An aspartate sat in a loop of this site, between a proline and a glycine, within hydrogen-bonding reach of both the framework and CDR3 of a nanobody. It belonged to the target, excinuclease ABC subunit C from Pseudomonadota, a bacterial DNA repair protein.

Target sequence: MAFYVYMVMNPTTGALYIGHTDDISRRAHEHRHGLLPGWSRDHGCKKLVWYADFESRDAAKQREWQMKKWKRDWKLRQIAEDNPDGVDLYERLNW

Starting nanobody: EVQLVESGGGVVQPGGSLRLSCVASRITFSLYWMAWYRQTPGNQRDWLATILGETVQRYADSVKGRFTVSRDNAKNTVYLQMNSLRPEDTALYYCRDATGDYWGQGTLVTVSS

Backbone model:
């Protein structure tokens, strides 16, 4: 069973939201369609721009917490390193 | 609807330089995440460089140290400065809005002696 840390972005403003989940396909779908009330929906963060898998929920939560403390440039460097093409990674998850 | 127009291509000798421009001519989309690609006949487009946010840049190994991506948001323009050009750099060059998945029409660069 895998757990995930992910980032969704508003592609127009660059607003960035970080979360964790045990179902990346469902969570990405929910963000894409504005199904999750809160900051990310209010700021239009719909594009899945980064994610990584983890062996446990605690590992994912710890990584999420660390990444939320990163400077914005560090988050963007991680995104550009792993997703330089800028694709919506939801398309790779496409169910 | 977004239109991206590349320009600045041309014919140059090996070792020469060119600066390509990519102008976004429709609605304000973010020039926040832009990328350059190139394509030779019969091949898929190869990623070359990405600019993300104000300071984050990434380059393919084949162009690192020779090509530089930059932008001028006031002009809705992204640039690709190409130095130390080689015959293998001959290709049709495209810009792309990575956030909106839009492509330009391309500009041709020919490097020949």
């Amino acid at each position: 069973m895998a757990f995930y840390v992910y980032m969704v972005m508003n592609p127009t403003t660059g607003a960035l939201y970080i979360g964790h989940t045990d179902d990346i396909s469902r969570r990405a779908h929910e963000h894409r369609h504005g199904l999750l009330p809160g900051w990310s929906r209010d700021h239009g963060c719909k594009k899945l721009v980064w994610y990584a898998d983890f062996e446990s929920r605690d590992a994912a939560k710890q990584r999420e917490w660390q990444m939320k403390k990163w400077k914005r440039d560090w988050k963007l460097r991680q995104i550009a390193e792993d997703n330089p093409d800028g694709v919506d990674l939801y398309e790779r998850l496409n169910w | 609807e977004v239109q991206l127009v590349e320009s600045g291509g041309g014919v140059v000798q090996p070792g020469g330089s060119l600066r390509l421009s990519c102008v976004a001519s429709r609605i304000t989309f973010s020039l926040y995440w832009m990328a350059w690609y190139r394509q030779t006949p019969g091949n898929q487009r190869d990623w070359l460089a990405t600019i993300l946010g104000e300071t984050v840049q990434r380059y393919a190994d084949s162009v690192k140290g020779r090509f530089t991506v930059s932008r001028d948001n006031a002009k809705n323009t992204v640039y690709l400065q190409m130095n130390s050009l080689r015959p293998e750099d001959t290709a049709l060059y495209y810009c792309r809005d990575a956030t909106g998945d839009y492509w330009g029409q391309g500009t041709l660069v020919t490097v020949s002696s």

All structures and binding effects here were predicted by computer, not measured in a lab. Numbering runs sequentially along each chain, without an antibody scheme.

That aspartate was Asp85. Nearby, the target offered a hydrophobic patch around Met9, Val49 and Ile79, which met the binder's Trp33. A target helix carrying Leu76 faced CDR2, while the target's Pro11 and Lys47 faced CDR3.

The first design carried Q57T/T99N. The binder's Gln57 had no lasting contact, while Thr99 in CDR3 rested on the target's Pro11, hydrogen-bonded to its backbone, and used its own backbone to bond with Lys47. As a result of the pair, predicted affinity was gained, and this became the running best. Asn99 kept the Pro11 contacts and hydrogen-bonded to Lys47, whereas Thr57 stayed out of the interface. An amide is a good partner for lysine, making T99N the likelier contributor, though neither mutation was tested alone.

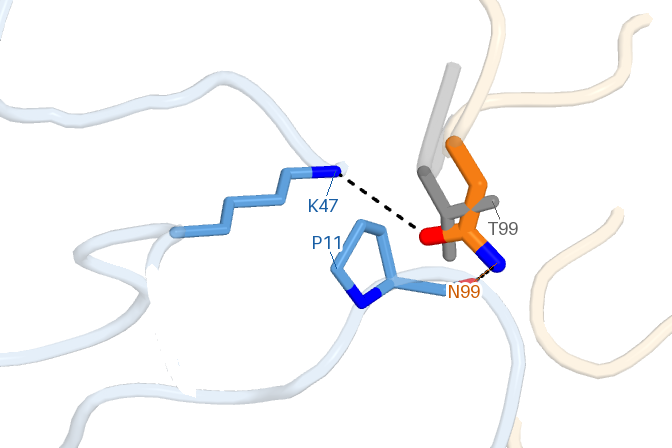
T99N beside Pro11 and Lys47, with the old side chain gray, the new one orange and target residues blue. Dashes in these pictures mark polar contacts in a single prediction; the description keeps to bonds found in a majority of the models.

Next came T55S/R58Q in CDR2, where Thr55 hydrogen-bonded to the target's Asp73 and Arg58 lay against its Ala80 and Glu81. Modeling suggested that the binder retained about the same affinity, and the running best stood. Gln58 covered the same residues as arginine, but Ser55 only grazed Asp73, and the binder's Asn99 lost its bond to Lys47. Either those bonds were worth little here or the glutamine made up for them.

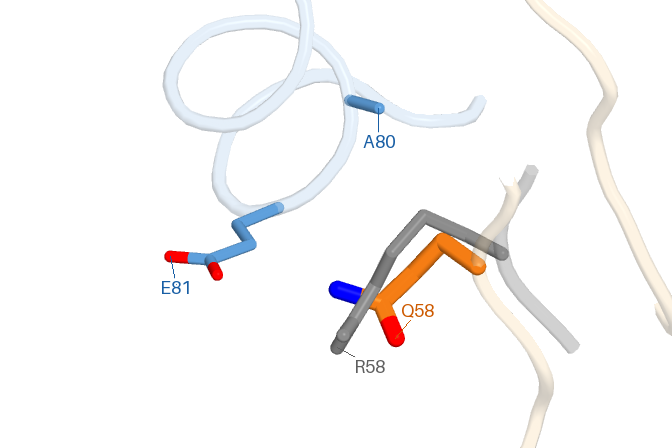
R58Q beside the target's Ala80 and Glu81.

R58Q/G100F again replaced the arginine lying on the target's Ala80 and Glu81, along with a CDR3 glycine that had no stable contact. The way I see it, this was a predicted gain for binding, and both mutations were carried forward. Gln58 held its place on the helix, and Phe100 settled against the target's Pro11 and Thr12. Aromatic rings stack well on proline, so that added surface probably explained the improvement, although G100F was never tried by itself.

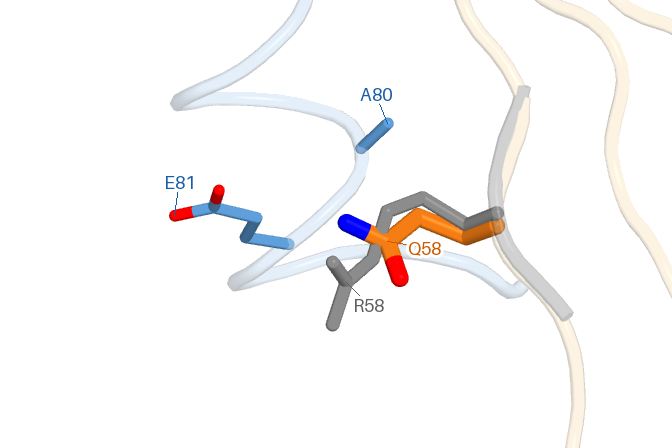
R58Q with Ala80 and Glu81 of the target.

R96V/N99V changed two polar CDR3 residues. Arg96 had hydrogen-bonded to the backbone of the target's Asp85, and Asn99 to its Pro11 and Lys47. With these mutations, much of the predicted affinity was lost. The model could not place the binder with confidence, leaving no new contacts to read. Valine side chains cannot form hydrogen bonds, so the loop may have lost two anchors at once.

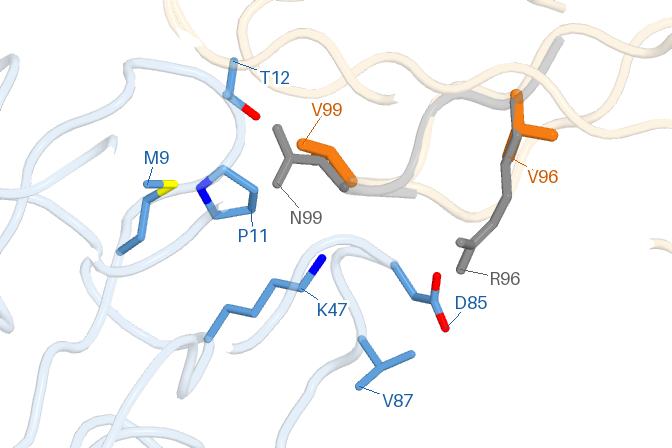
R96V/N99V with the target's Pro11, Lys47 and Asp85.

Q58K/N99D put charges where the binder's Gln58 had touched the target's Ala80 and Glu81, and where Asn99 had engaged Pro11 and Lys47. Modeling suggested that the binder lost a great deal of affinity. Lys58 formed a salt bridge with Glu81, but Asp99 merely leaned on Pro11, with both hydrogen bonds gone. Arginine had been tolerated at 58, so I suspect the aspartate, whose side chain cannot donate a hydrogen bond to a backbone carbonyl.

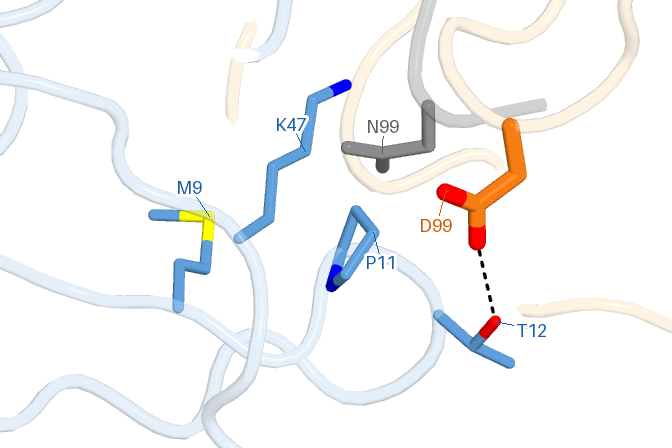
N99D among the target's Met9, Pro11, Thr12 and Lys47.

S30N/N99W altered Ser30 in CDR1, which sat against the target's Thr12, and the asparagine linking the target's Pro11 and Lys47. I read the prediction as a large loss for binding. Asn30 added a hydrogen bond to the Thr12 backbone, while Trp99 pressed on Pro11 and Lys47 without bonding to either. Bulk was apparently a poor substitute for a compact polar fit.

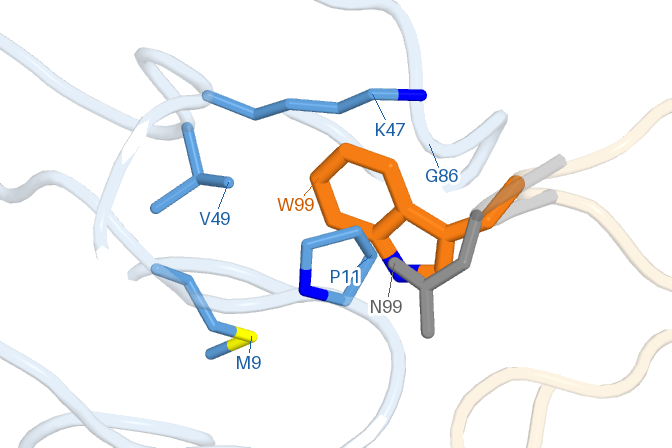
N99W near the target's Met9, Pro11 and Lys47.

W33N/N99W swapped two residue types. The binder's Trp33 had spread across the target's Met9, Val49, Ile79, Asn83 and Gly86, while Asn99 held Pro11 and Lys47. As a result of the swap, computed affinity fell steeply. No reliable arrangement of the complex emerged. A small amide is unlikely to cover a hydrophobic patch as an indole does, but N99W could also have accounted for the drop.

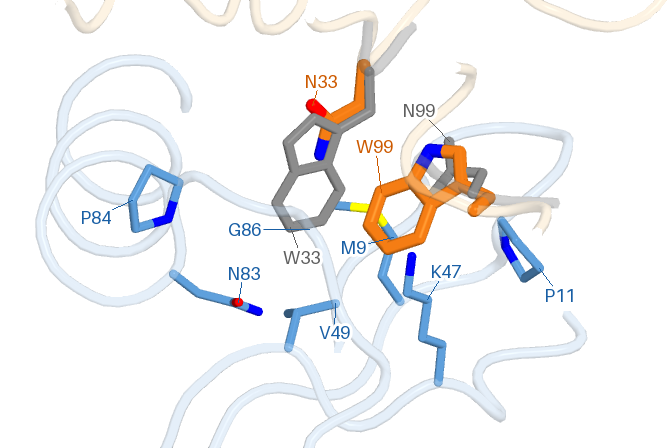
W33N/N99W laid onto the earlier design's pose, near the target's Met9, Pro11, Lys47 and Val49.

V56L/Q58A returned to CDR2, where Val56 nestled against the target's Asp73, Leu76 and Arg77, and Gln58 against Ala80 and Glu81. The model indicated that the binder gave up much of its affinity. Leu56 kept Leu76 and Arg77 but not Asp73, Ala58 hardly reached Ala80, and the binder's Thr55 lost its bond to Asp73. The strip of contact along the helix seemed to have loosened at both ends.

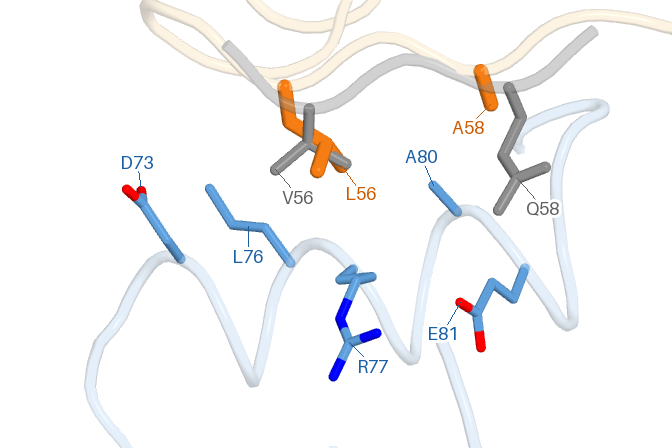
V56L/Q58A along the target's Asp73, Leu76, Arg77, Ala80 and Glu81.

Y32V/G53Q replaced a CDR1 tyrosine that lay on the target's Met9 and Gly14 and hydrogen-bonded to Arg72, plus a CDR2 glycine that skimmed the target's Leu76. To my eye, this was a heavy predicted loss for binding. Val32 only brushed the target loop from Pro11 to Gly14, Gln53 leaned on Leu76, and the binder's Phe29 now met Thr12. Valine may have been too short, or position 53 may have needed glycine's small size and flexibility.

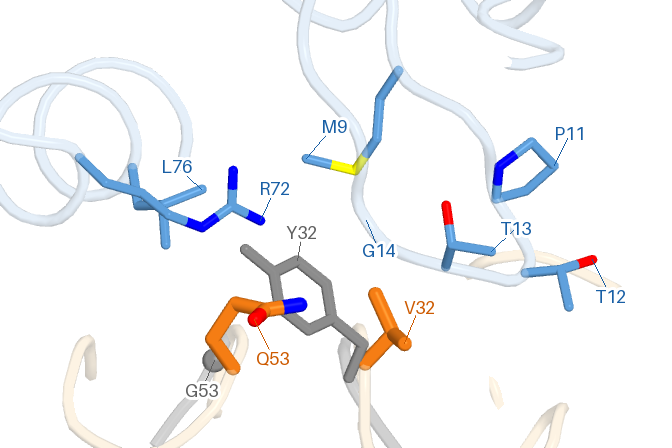
Y32V/G53Q near the target's Met9, Gly14, Arg72 and Leu76.

L31I/Y32L replaced the same tyrosine, with its contacts to the target's Met9, Gly14 and Arg72, and its neighbor Leu31, which had no persistent contact. As a result, predicted affinity rose, giving a new running best. Ile31 remained off the target, and Leu32 made only glancing contact with Met9, Arg72 and the loop around Pro11. Those contacts did not explain the gain, but the tyrosine's hydrogen bond was evidently dispensable.

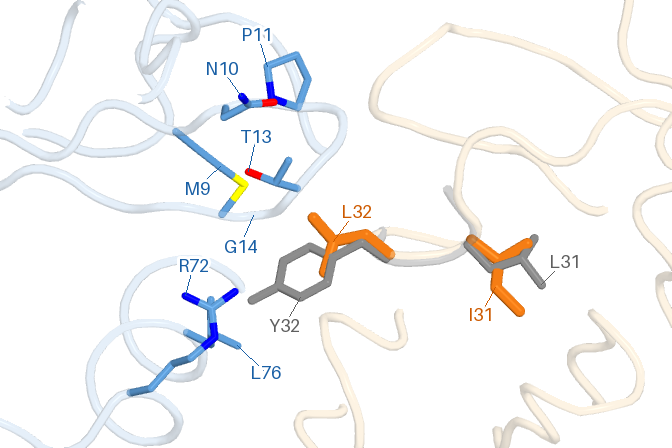
L31I/Y32L near the target's Met9, Pro11, Gly14 and Arg72.

S30F/N99Y placed aromatic rings at the binder's Ser30, by now only just reaching the target's Thr12, and at Asn99, still bonded to Pro11 and Lys47. Modeling suggested that the binder lost affinity by a wide margin. Phe30 stayed at the fringe of Thr12. Tyr99 lay against the target's Met9, Pro11 and Lys47, bonding to the Met9 backbone and, through its own backbone, to Lys47. Meanwhile the binder's Phe100 slipped off Thr12. Perhaps the larger residue displaced CDR3, but the contacts alone did not account for so large a drop.

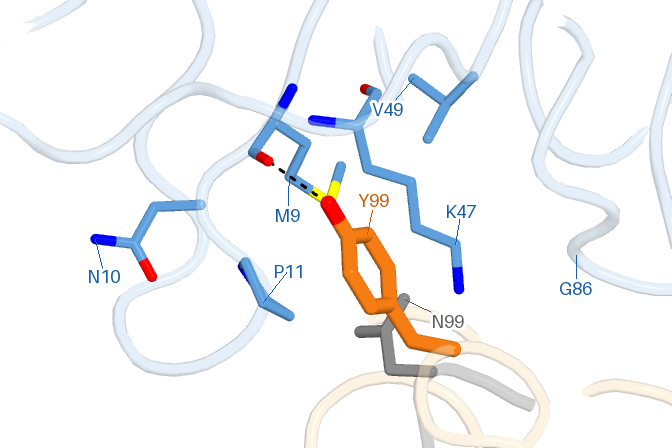
N99Y beside the target's Met9, Pro11 and Lys47.

V56R/N99W enlarged the valine resting on the target's Asp73, Leu76 and Arg77, and the asparagine at its Pro11 and Lys47. As I see it, the pair was a severe loss for modeled binding. The binder found no trustworthy position on the target. Arginine could have been repelled by Arg77, and tryptophan at 99 was again a suspect, having now fared badly with three different partners.

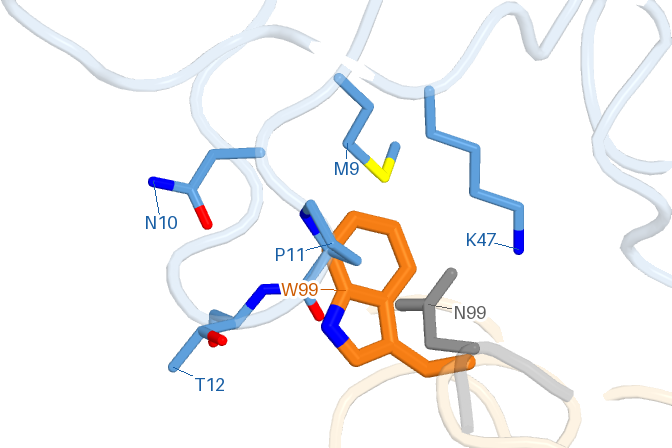
N99W laid onto the earlier design's pose, near the target's Pro11 and Lys47.

L52I/F100Y changed the CDR2 leucine that sat on the target's Leu76 and Ile79, and the CDR3 phenylalanine covering its Pro11 and Thr12. Following these mutations, predicted affinity was lost, though less drastically than in the previous design. Ile52 kept Leu76 but traded Ile79 for Ala80, and Tyr100 hydrogen-bonded to Thr12 instead of lying on the loop. Both gave up a nonpolar contact, and either could have been responsible.

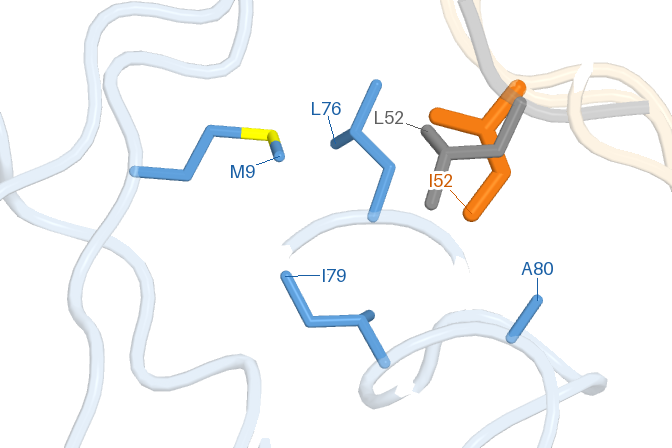
L52I beside the target's Leu76, Ile79 and Ala80.

L52W/T55H introduced rings into CDR2, where Leu52 met the target's Leu76 and Ile79 and Thr55 bonded to its Asp73. The calculations suggested that the binder's affinity dropped sharply. The modeled complex was too uncertain to interpret. My guess is that these larger side chains did not fit between CDR2 and the helix.

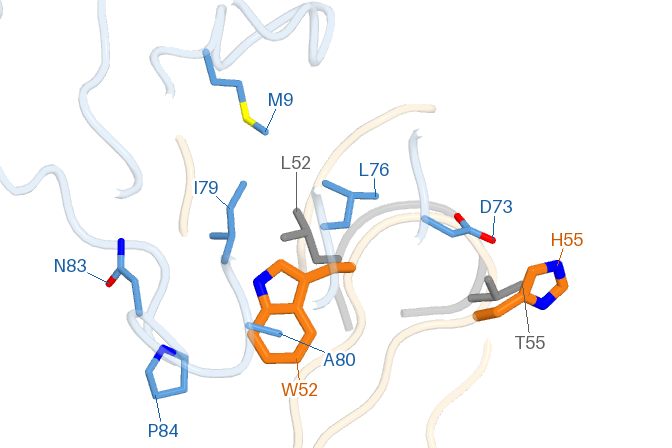
L52W/T55H near the target's Asp73, Leu76 and Ile79.

R96Y/A98Q involved the CDR3 arginine bonded to the backbone of the target's Asp85, and the alanine tucked against its Gly86. I took the result as a major predicted loss for binding. Gln98 picked up a bond to the Asp85 backbone, but Tyr96 made no consistent contact. The binder's Tyr37 also lost its bond to Asp85, and its Trp33 came away from Met9 and Val49, suggesting that the pair had unseated the center of the interface.

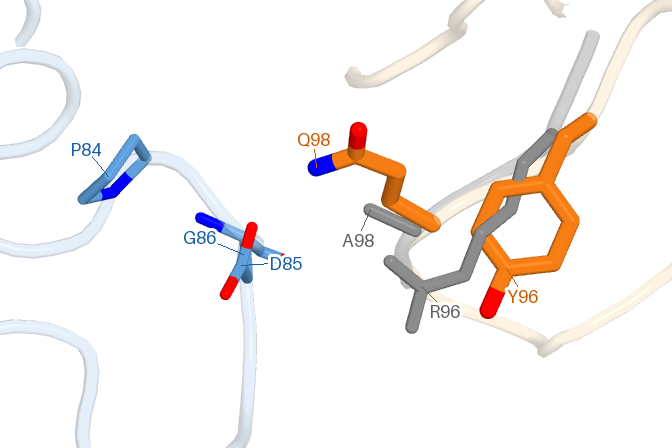
R96Y/A98Q beside the target's Pro84, Asp85 and Gly86.

T50W/T55Y replaced two CDR2 threonines, one hydrogen-bonded to the backbone of the target's Pro84 and the other to its Asp73. As a result, expected affinity was greatly reduced. Both bonds disappeared, with Trp50 resting on the target's Ala80 and Tyr55 scarcely meeting Asp73 and Arg77. The binder's Asn99 gained a backbone bond to Lys47, but its Trp33 left Met9 and Val49, and its Trp47 left Pro84. The rings probably propped the two surfaces apart.

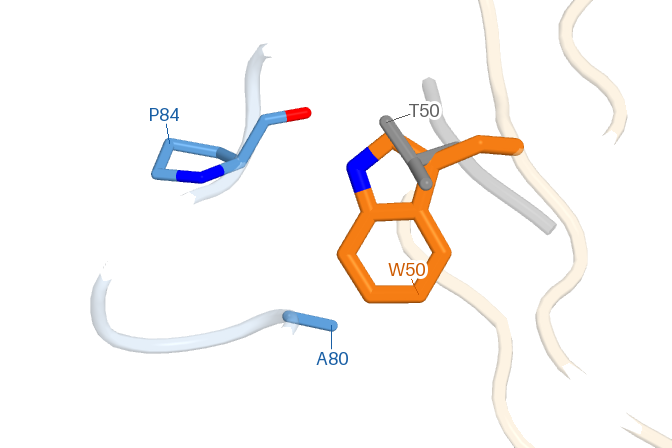
T50W beside the target's Ala80 and Pro84.

The best design overall therefore carried L31I/Y32L/Q57T/R58Q/T99N/G100F. It was predicted to bind far better than the starting nanobody, with a confidently modeled interface.

Final sequence: EVQLVESGGGVVQPGGSLRLSCVASRITFSILWMAWYRQTPGNQRDWLATILGETVTQYADSVKGRFTVSRDNAKNTVYLQMNSLRPEDTALYYCRDANFDYWGQGTLVTVSS

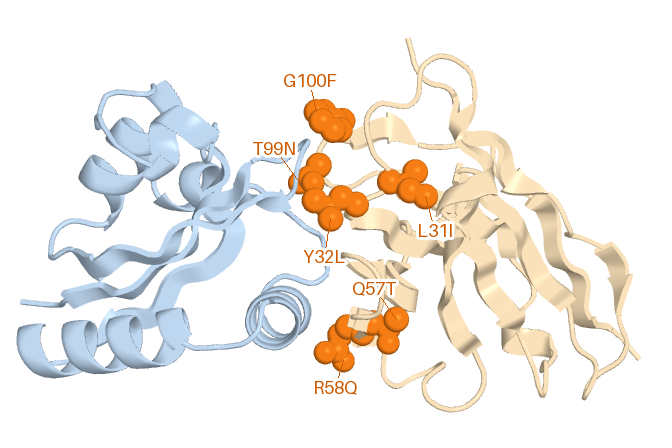
The final complex, with the target pale blue, the binder pale orange and the side chains that differ from the start as orange spheres.

The predictions favored a binder with a hydrophobic center: Trp33 on the target's Met9, Val49 and Ile79, Trp47 on Pro84, and Leu52 on Leu76 and Ile79. Around it, the binder's Tyr37, Thr50 and Arg96 hydrogen-bonded to the target's Pro84 and Asp85, with a small Ala98 against Gly86. Modestly sized Thr55, Val56 and Gln58 lined the target helix. In CDR3, the preferred combination was a compact, neutral amide at 99, bonding to the target's Pro11 and Lys47, beside a nonpolar ring at 100 covering Pro11 and Thr12. In CDR1, Ile31 with Leu32 was favored for reasons that remained unclear.

The predictions disfavored designs that put bulky residues at binder positions 50, 52, 55, 56 or 98, removed Trp33 or Arg96, or made position 99 aromatic, aliphatic or acidic. Because mutations came in pairs, each of these warnings is an inference. A new salt bridge or hydrogen bond generally did not rescue predicted binding when the established fit was disturbed.